Variants of a minibinder against mouse Glyatl3

The target was glycine-N-acyltransferase-like protein 3 (Glyatl3) from Mus musculus.

Target sequence: MLVLKCSTKLFILENMLKSHFPESLKVYGAVMNINRGNPFQKEVVLDSWPNFKVIITRREREAETDNLDHYTNAYAVFYKDIRAYQQLLEEHDVINWDQVFQIQGLQSELYAASKAVAKARLLDLDINLASFKAVHFSPVSSVPDHSFLTGPTPRLTYLSVSDADLLNRTWSRGGNQQCLRYLANLIACFPSVCVRDEKGNPVSWGITDQFATMCHGYTLPDHRRKGYSRLVALTLARKLQSRGFPSQGNVLDDNLASINLLKSVQAEFLPCRFHRLILTPAAFSRQAHL

Starting binder sequence: SEPIQVHVVLTSPDGREVEYIFEVSPEMSVREVLEFIAEFFGKDPSKGRLTFDGEPLPLDQPLSDLGIEPGATLRIELKE

The two are predicted to dock like this:
């Protein structure tokens, strides 16, 4: 087990990860943010350097201040060898198992391997898997395209931290204090785009997460069919691309509105899927019923 | 001081105009406003300029010194 601290090696790693796209995209996004001020206080764990078989990005242990905040306490994984992934997690304290947390990656064996590690460590965990289409935005045209806008002149801005409450209430997996703090931190740390109404209220938005993934795209029901979601997506993708980010996204198979949006902006659907594991110690689940 | 809303008109290479509303501080310099808007569109601000009433705005002056009031229309050129 090696924790990679050297800034020179971390920049070399960032470039090495490009040759492993698409499977390395979550780790790549995390490493890019580590190399650009590390606002989410993350670190890189390897099996070896420079000939690694496994890369895991994790939060620094001192930054893990809420055992229920699985949104923030998320691990991104890339492996060249699934056995090396299992061995690293079995033999070393890479993961803090005494919390609710996520494991994320773009490789199909991630769930089965992570479950096997939990069993080998005699852990009593509930593991919830979600699987998503993975997308990458093609280079966004520099020519403004306004043909899709049919509503009032868009009032473009960033989200502010105070807008996190609205995002928390409108997200199907939100509505709790951990998610509220997580969304506020994303807004504070990473690029966002927002369309506001005349009163200054957000009506359409998109943000970026700690893995440089475009996420939480939403338009209020009364403000739909005005082209705002397309404007937000293209503007955010363009901002990310100007900073050298891969402008990636994830979408559930049954989210037809988002899939149609992604097609309308000619996003590329990747030949892999995004896998998100939420791991809950059984003690946390039983206590939540009280 | 309170932010003001300005209309920003971009001209595409084919001559079409696209309009947005941005919220800016009157204390922001023209350079800062240009940088702010250019970032939204992923453009290099050093290749852009702002005009008001057909006149180029001086980069190092705040909007408040240039008579830019709420609802003013600024024109921005951003290069690829």
């Amino acid at each position: 087990m090696l924790v990679l601290k050297c800034s020179t090696k971390l920049f070399i790693l960032e470039n090495m990860l490009k040759s492993h796209f698409p499977e390395s995209l979550k780790v790549y996004g995390a490493v890019m943010n580590i190399n650009r001020g590390n606002p989410f206080q993350k670190e890189v764990v390897l099996d070896s350097w420079p000939n690694f078989k496994v890369i895991i990005t994790r939060r620094e242990r001192e930054a893990e201040t809420d055992n229920l905040d699985h949104y923030t306490n998320a691990y991104a994984v890339f492996y060249k060898d699934i056995r090396a992934y299992q061995q690293l997690l079995e033999e070393h304290d890479v993961i803090n198992w005494d919390q609710v947390f996520q494991i994320q990656g773009l490789q199909s064996e991630l769930y089965a391997a992570s479950k096997a590690v939990a069993k080998a460590r005699l852990l009593d965990l509930d593991i919830n898997l979600a699987s998503f289409k993975a997308v990458h935005f093609s280079p966004v045209s520099s020519v403004p395209d306004h043909s899709f806008l049919t509503g009032p002149t868009p009032r473009l801005t960033y989200l502010s931290v105070s807008d996190a409450d609205l995002l928390n209430r409108t997200w199907s997996r939100g509505g709790n204090q951990q998610c509220l703090r997580y969304l506020a931190n994303l807004i504070a740390c990473f690029p966002s785009v927002c369309v506001r109404d005349e009163k200054g209220n957000p009506v359409s938005w998109g943000i970026t997460d700690q893995f440089a993934t475009m996420c939480h795209g939403y338009t209020l029901p009364d403000h739909r069919r005005k082209g705002y979601s397309r404007l937000v997506a293209l503007t955010l993708a363009r901002k990310l691309q100007s900073r050298g980010f891969p402008s990636q996204g994830n979408v559930l198979d049954d989210n037809l509105a988002s899939i149609n949006l992604l097609k309308s902006v000619q996003a590329e659907f990747l030949p892999c899927r995004f896998h998100r594991l939420i791991l809950t110690p059984a003690a946390f689940s039983r206590q939540a019923h009280l | 001081s309170e932010p003001i809303q300005v209309h920003v008109v971009l001209t595409s290479p084919d001559g079409r105009e696209v309009e947005y509303i941005f919220e800016v501080s009157p204390e922001m310099s023209v350079r800062e406003v240009l940088e702010f808007i250019a970032e939204f569109f992923g453009k290099d601000p050093s290749k852009g300029r702002l005009t008001f009433d057909g006149e180029p705005l001086p980069l190092d002056q705040p909007l408040s010194d240039l008579g830019i009031e709420p609802g003013a229309t600024l024109r921005i050129e951003l290069k690829e």

All structures and binding effects described here were predicted by computation, and none was measured.

(1) The first mutant carried F40A, with the starting binder as the reference (the best design so far). Binder F40, in helix 1, rested against target T157, Y158 and T235. With this edit, predicted binding fell sharply. The mutant could not be placed reliably on the target, probably because alanine was too small to cover the surface the ring had buried.

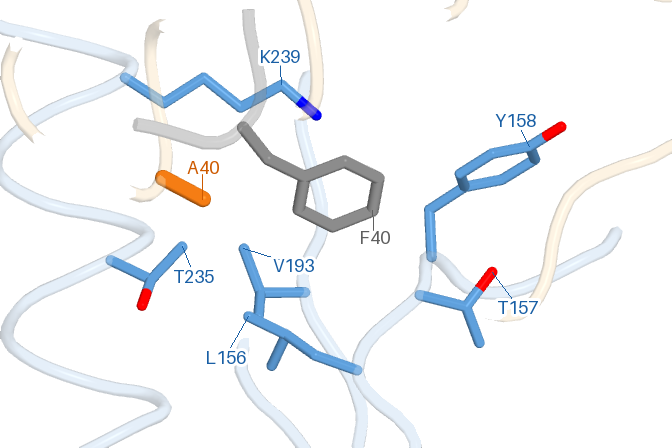
F40A near target L156, Y158 and T235, with the old side chain in gray, the new one in orange and target residues in blue. In every panel, a dashed line is a polar contact in that particular model; the discussion ignores those that don't recur across predictions.

(2) Q5E changed a strand 1 glutamine that hydrogen-bonded to target R155. The edit was beneficial for predicted binding and was carried forward. The glutamate lay against R155 and formed a salt bridge with it, suggesting that a negative charge suited this arginine better than a neutral amide of similar size.

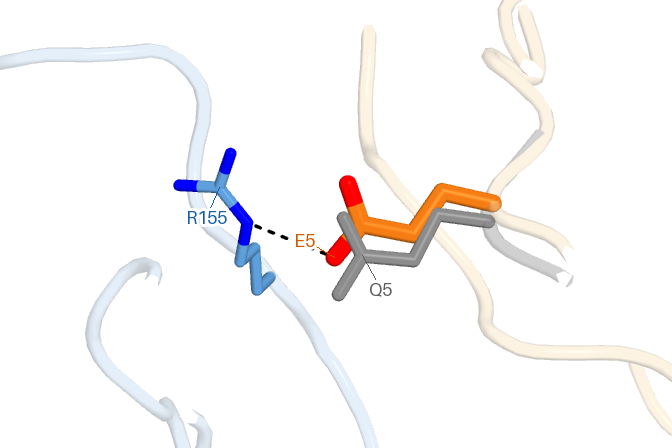
Q5E beside target R155.

(3) T11F, I21M and F22M were made together. Binder T11, in strand 1, had no steady target contact. In strand 2, I21 touched target T153 and R155 and formed backbone hydrogen bonds with P154 and L156, while binder F22 touched target L156. The combination badly hurt modelled binding and was dropped. No dependable binding arrangement emerged. The flexible methionines may have loosened the strand pairing, but no single edit could be blamed.

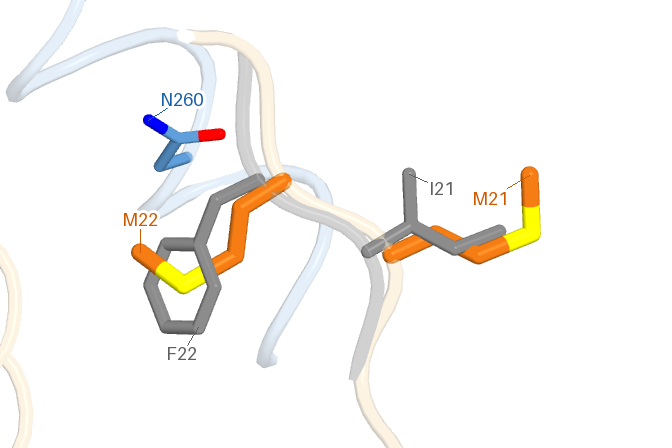
I21M and F22M with target N260, the old binder overlaid on the new pose.

(4) The next mutant combined E5W, V18N and F22L. Binder E5 formed the salt bridge to target R155, and strand 2 residues V18 and F22 touched target H146 and L156, respectively. Predicted binding was far weaker than that of the reference, which was retained. The mutant's position on the target was uncertain. Loss of the charge pair and poorer packing along strand 2 were both plausible causes.

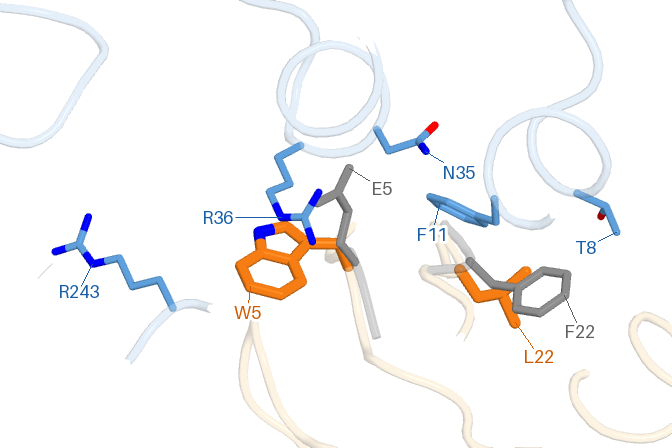
E5W and F22L with target T8, F11, N35, R36 and R243, the old binder overlaid on the new pose.

(5) L10M and S12V, in strand 1, were combined with V18T. Binder L10 grazed target P144, binder S12 grazed target V143 and P144, and binder V18 lay against target H146. So edited, the binder was predicted to bind more strongly and became the reference. The methionine packed against target V143, the threonine reached both D145 and H146, and the new valine only brushed V143. Closer coverage of this target loop may have helped, although the contributions of the edits were not separated.

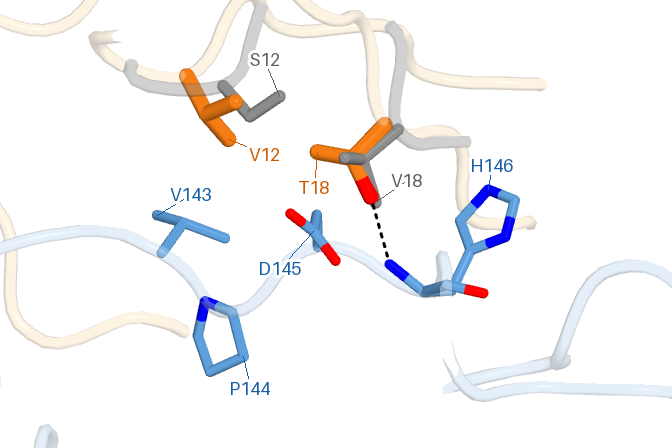
V18T and S12V beside target V143, P144, D145 and H146.

(6) M10K and V12S replaced the strand 1 methionine that rested on target V143 and the valine that brushed it. The modelled complex was far less tight than the reference, and neither edit was kept. No contacts could be assigned with confidence. Because earlier designs had tolerated serine at position 12, a charged lysine beside a nonpolar patch was the likelier cause, though it was not tested alone.

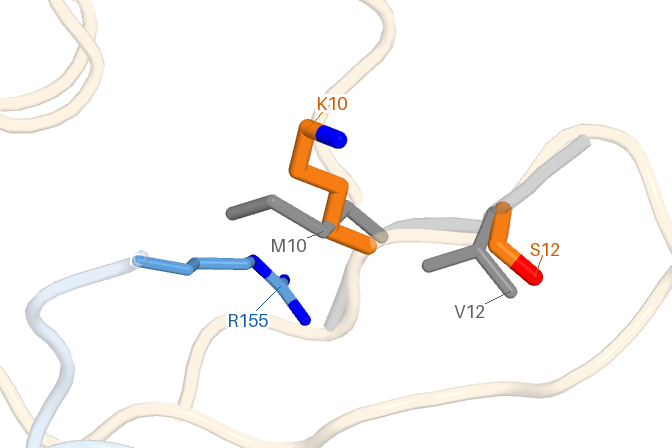
M10K and V12S with target R155, the old binder overlaid on the new pose.

(7) K43I changed a loop lysine that touched target S142 and V143 and sat near the positive charge of target R238. Predicted binding rose sharply, and the mutant became the reference. The isoleucine settled against target P144, and binder M10 shifted from target V143 to the same proline. The edit probably both relieved charge repulsion and added nonpolar packing.

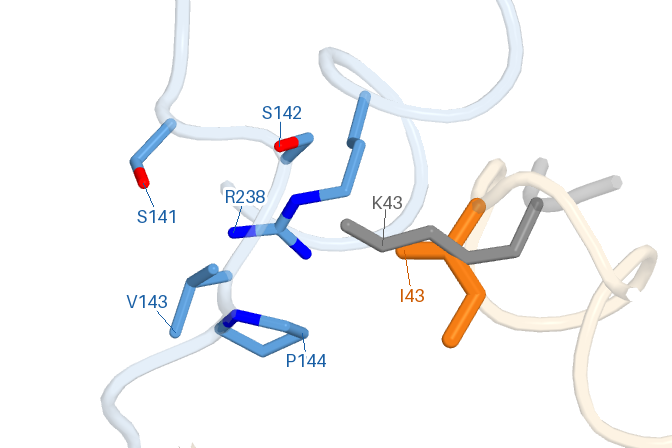
K43I among target S142, V143, P144 and R238.

(8) G48Y replaced a strand 3 glycine that had no steady contact with the target. The edit was inconsequential for predicted binding and was not adopted. The tyrosine hydrogen-bonded to the backbone of target S142, a bond that may have done little more than replace one to water.

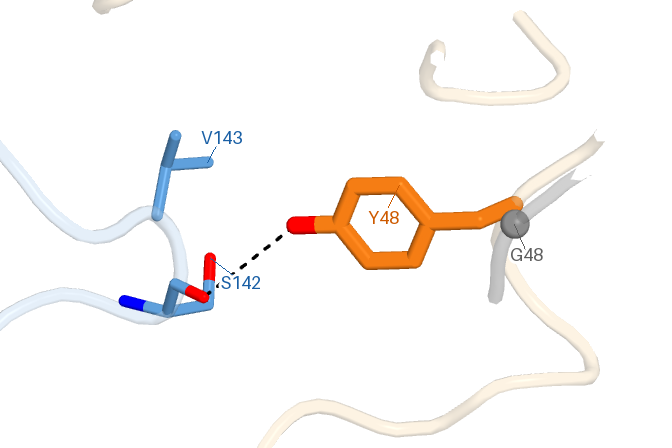
G48Y beside target S142 and V143.

(9) F40Q altered the helix 1 phenylalanine, which by now contacted target L156, T157, Y158, V193 and T235. The change severely hurt predicted binding and was discarded. The glutamine still touched target Y158 and gained a hydrogen bond to K239, but lost the ring's other contacts. A polar bond apparently could not substitute for filling this largely hydrophobic site.

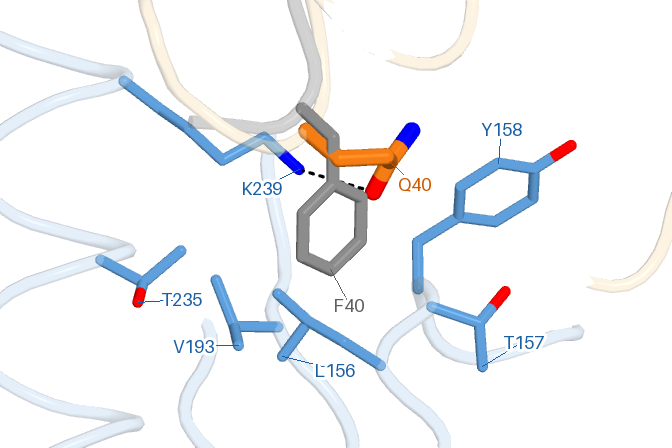
F40Q among target L156, T157, Y158, V193, T235 and K239.

(10) G48T put a small, branched side chain in place of the strand 3 glycine, which lacked a target partner. Computed binding was on par with that of the reference, so glycine stayed. The threonine made no lasting target contact either, presumably because it was too short.

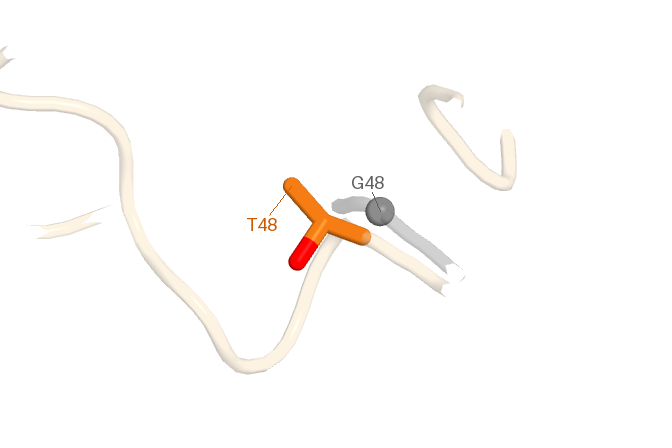
G48T, with no target residue close enough to be drawn.

(11) G48F placed a nonpolar ring at the same non-contacting glycine. The edited binder was expected to bind slightly more strongly and became the reference. The phenylalanine lay against target V143. It may have offered the reach that threonine lacked without the hydroxyl that tyrosine had to accommodate, though the difference was small and other contacts also shifted.

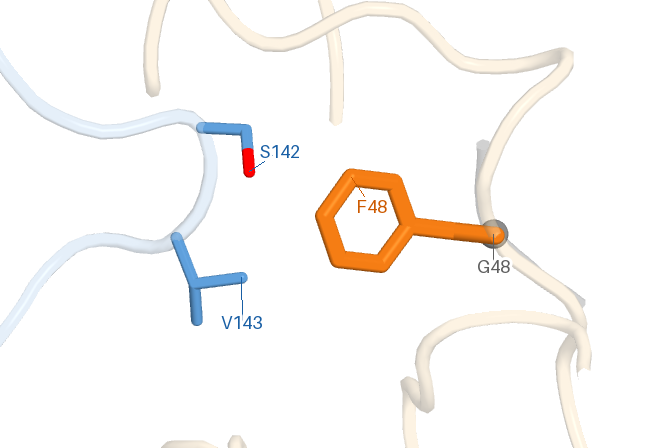
G48F beside target S142 and V143.

(12) F40D introduced an acid in helix 1, where the phenylalanine touched target L156, T157, Y158, V193 and T235. The complex was predicted to hold together far less tightly than the reference, and F40 was retained. The mutant had no reliable placement, consistent with losing the ring's packing and with the cost of burying a charge.

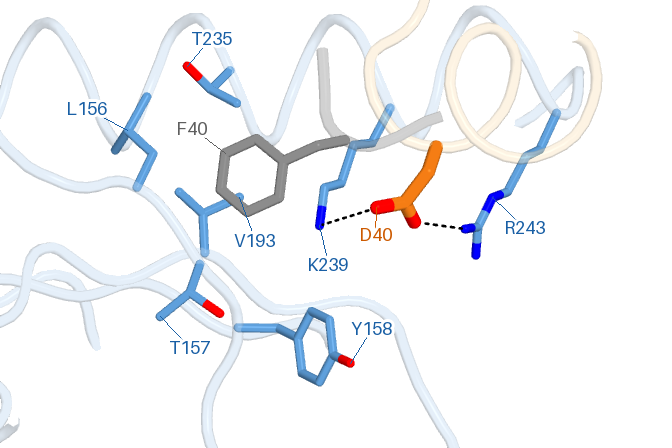
F40D among target L156, Y158, V193, T235, K239 and R243.

(13) L78Y enlarged a strand 4 leucine that touched target V143. Predicted binding stayed about level, and the reference was unchanged. The tyrosine met the same valine, so its extra bulk and hydroxyl seemed to add little.

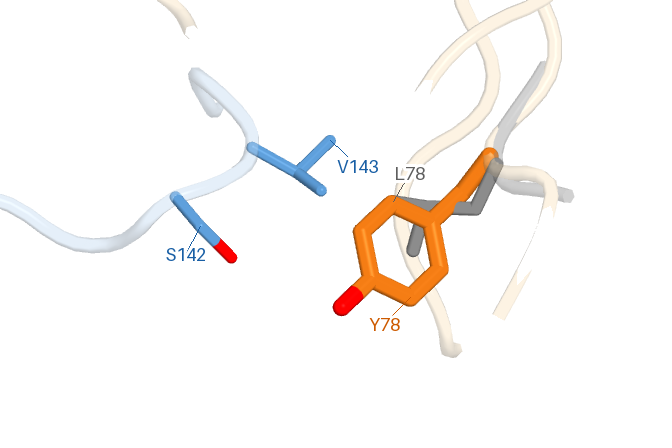
L78Y beside target S142 and V143.

(14) I43Q replaced the loop isoleucine that rested on target P144. The edit was harmful to predicted binding and was not kept. The glutamine lost that contact and only grazed target R238, while binder M10 lost its contacts with target V143 and P144. Since glutamine is also uncharged, the value of isoleucine probably went beyond removing the lysine's charge.

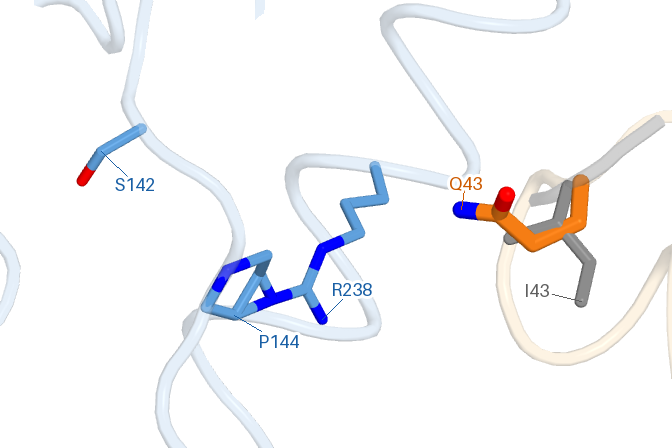
I43Q near target S142, P144 and R238.

The best design overall was mutant 11, which carried Q5E, L10M, S12V, V18T, K43I and G48F. Its interface was modelled with confidence, and its predicted binding was far better than that of the starting binder.

Final binder sequence: SEPIEVHVVMTVPDGRETEYIFEVSPEMSVREVLEFIAEFFGIDPSKFRLTFDGEPLPLDQPLSDLGIEPGATLRIELKE

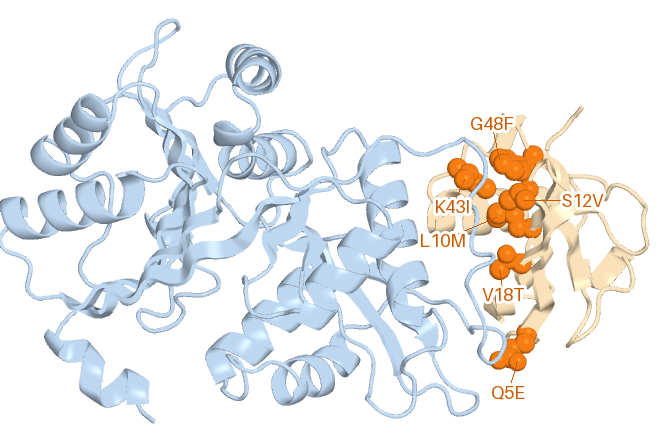
The whole final complex, with the target in pale blue, the binder in pale orange and side chains that differ from the start as orange spheres.

Against this target, the predictions favored a large hydrophobic side chain at binder position 40, where phenylalanine filled the site around target L156, Y158, V193 and T235. They also favored an acid at position 5, facing target R155. Binder strand 2 paired with the target backbone through I21, flanked by Y20 and F22. Binder E39 formed salt bridges with target K239 and R243 but was never varied.

Around target V143 and P144, the predictions favored nonpolar side chains: isoleucine at binder position 43 most clearly, and phenylalanine at 48 slightly. Binder M10, V12 and T18 were favored as a group, and leucine sufficed at 78. The choices to avoid were small, polar or charged residues at 40, lysine or glutamine at 43 and, on the weaker evidence of combined edits, lysine at 10 and replacement of binder I21 or F22.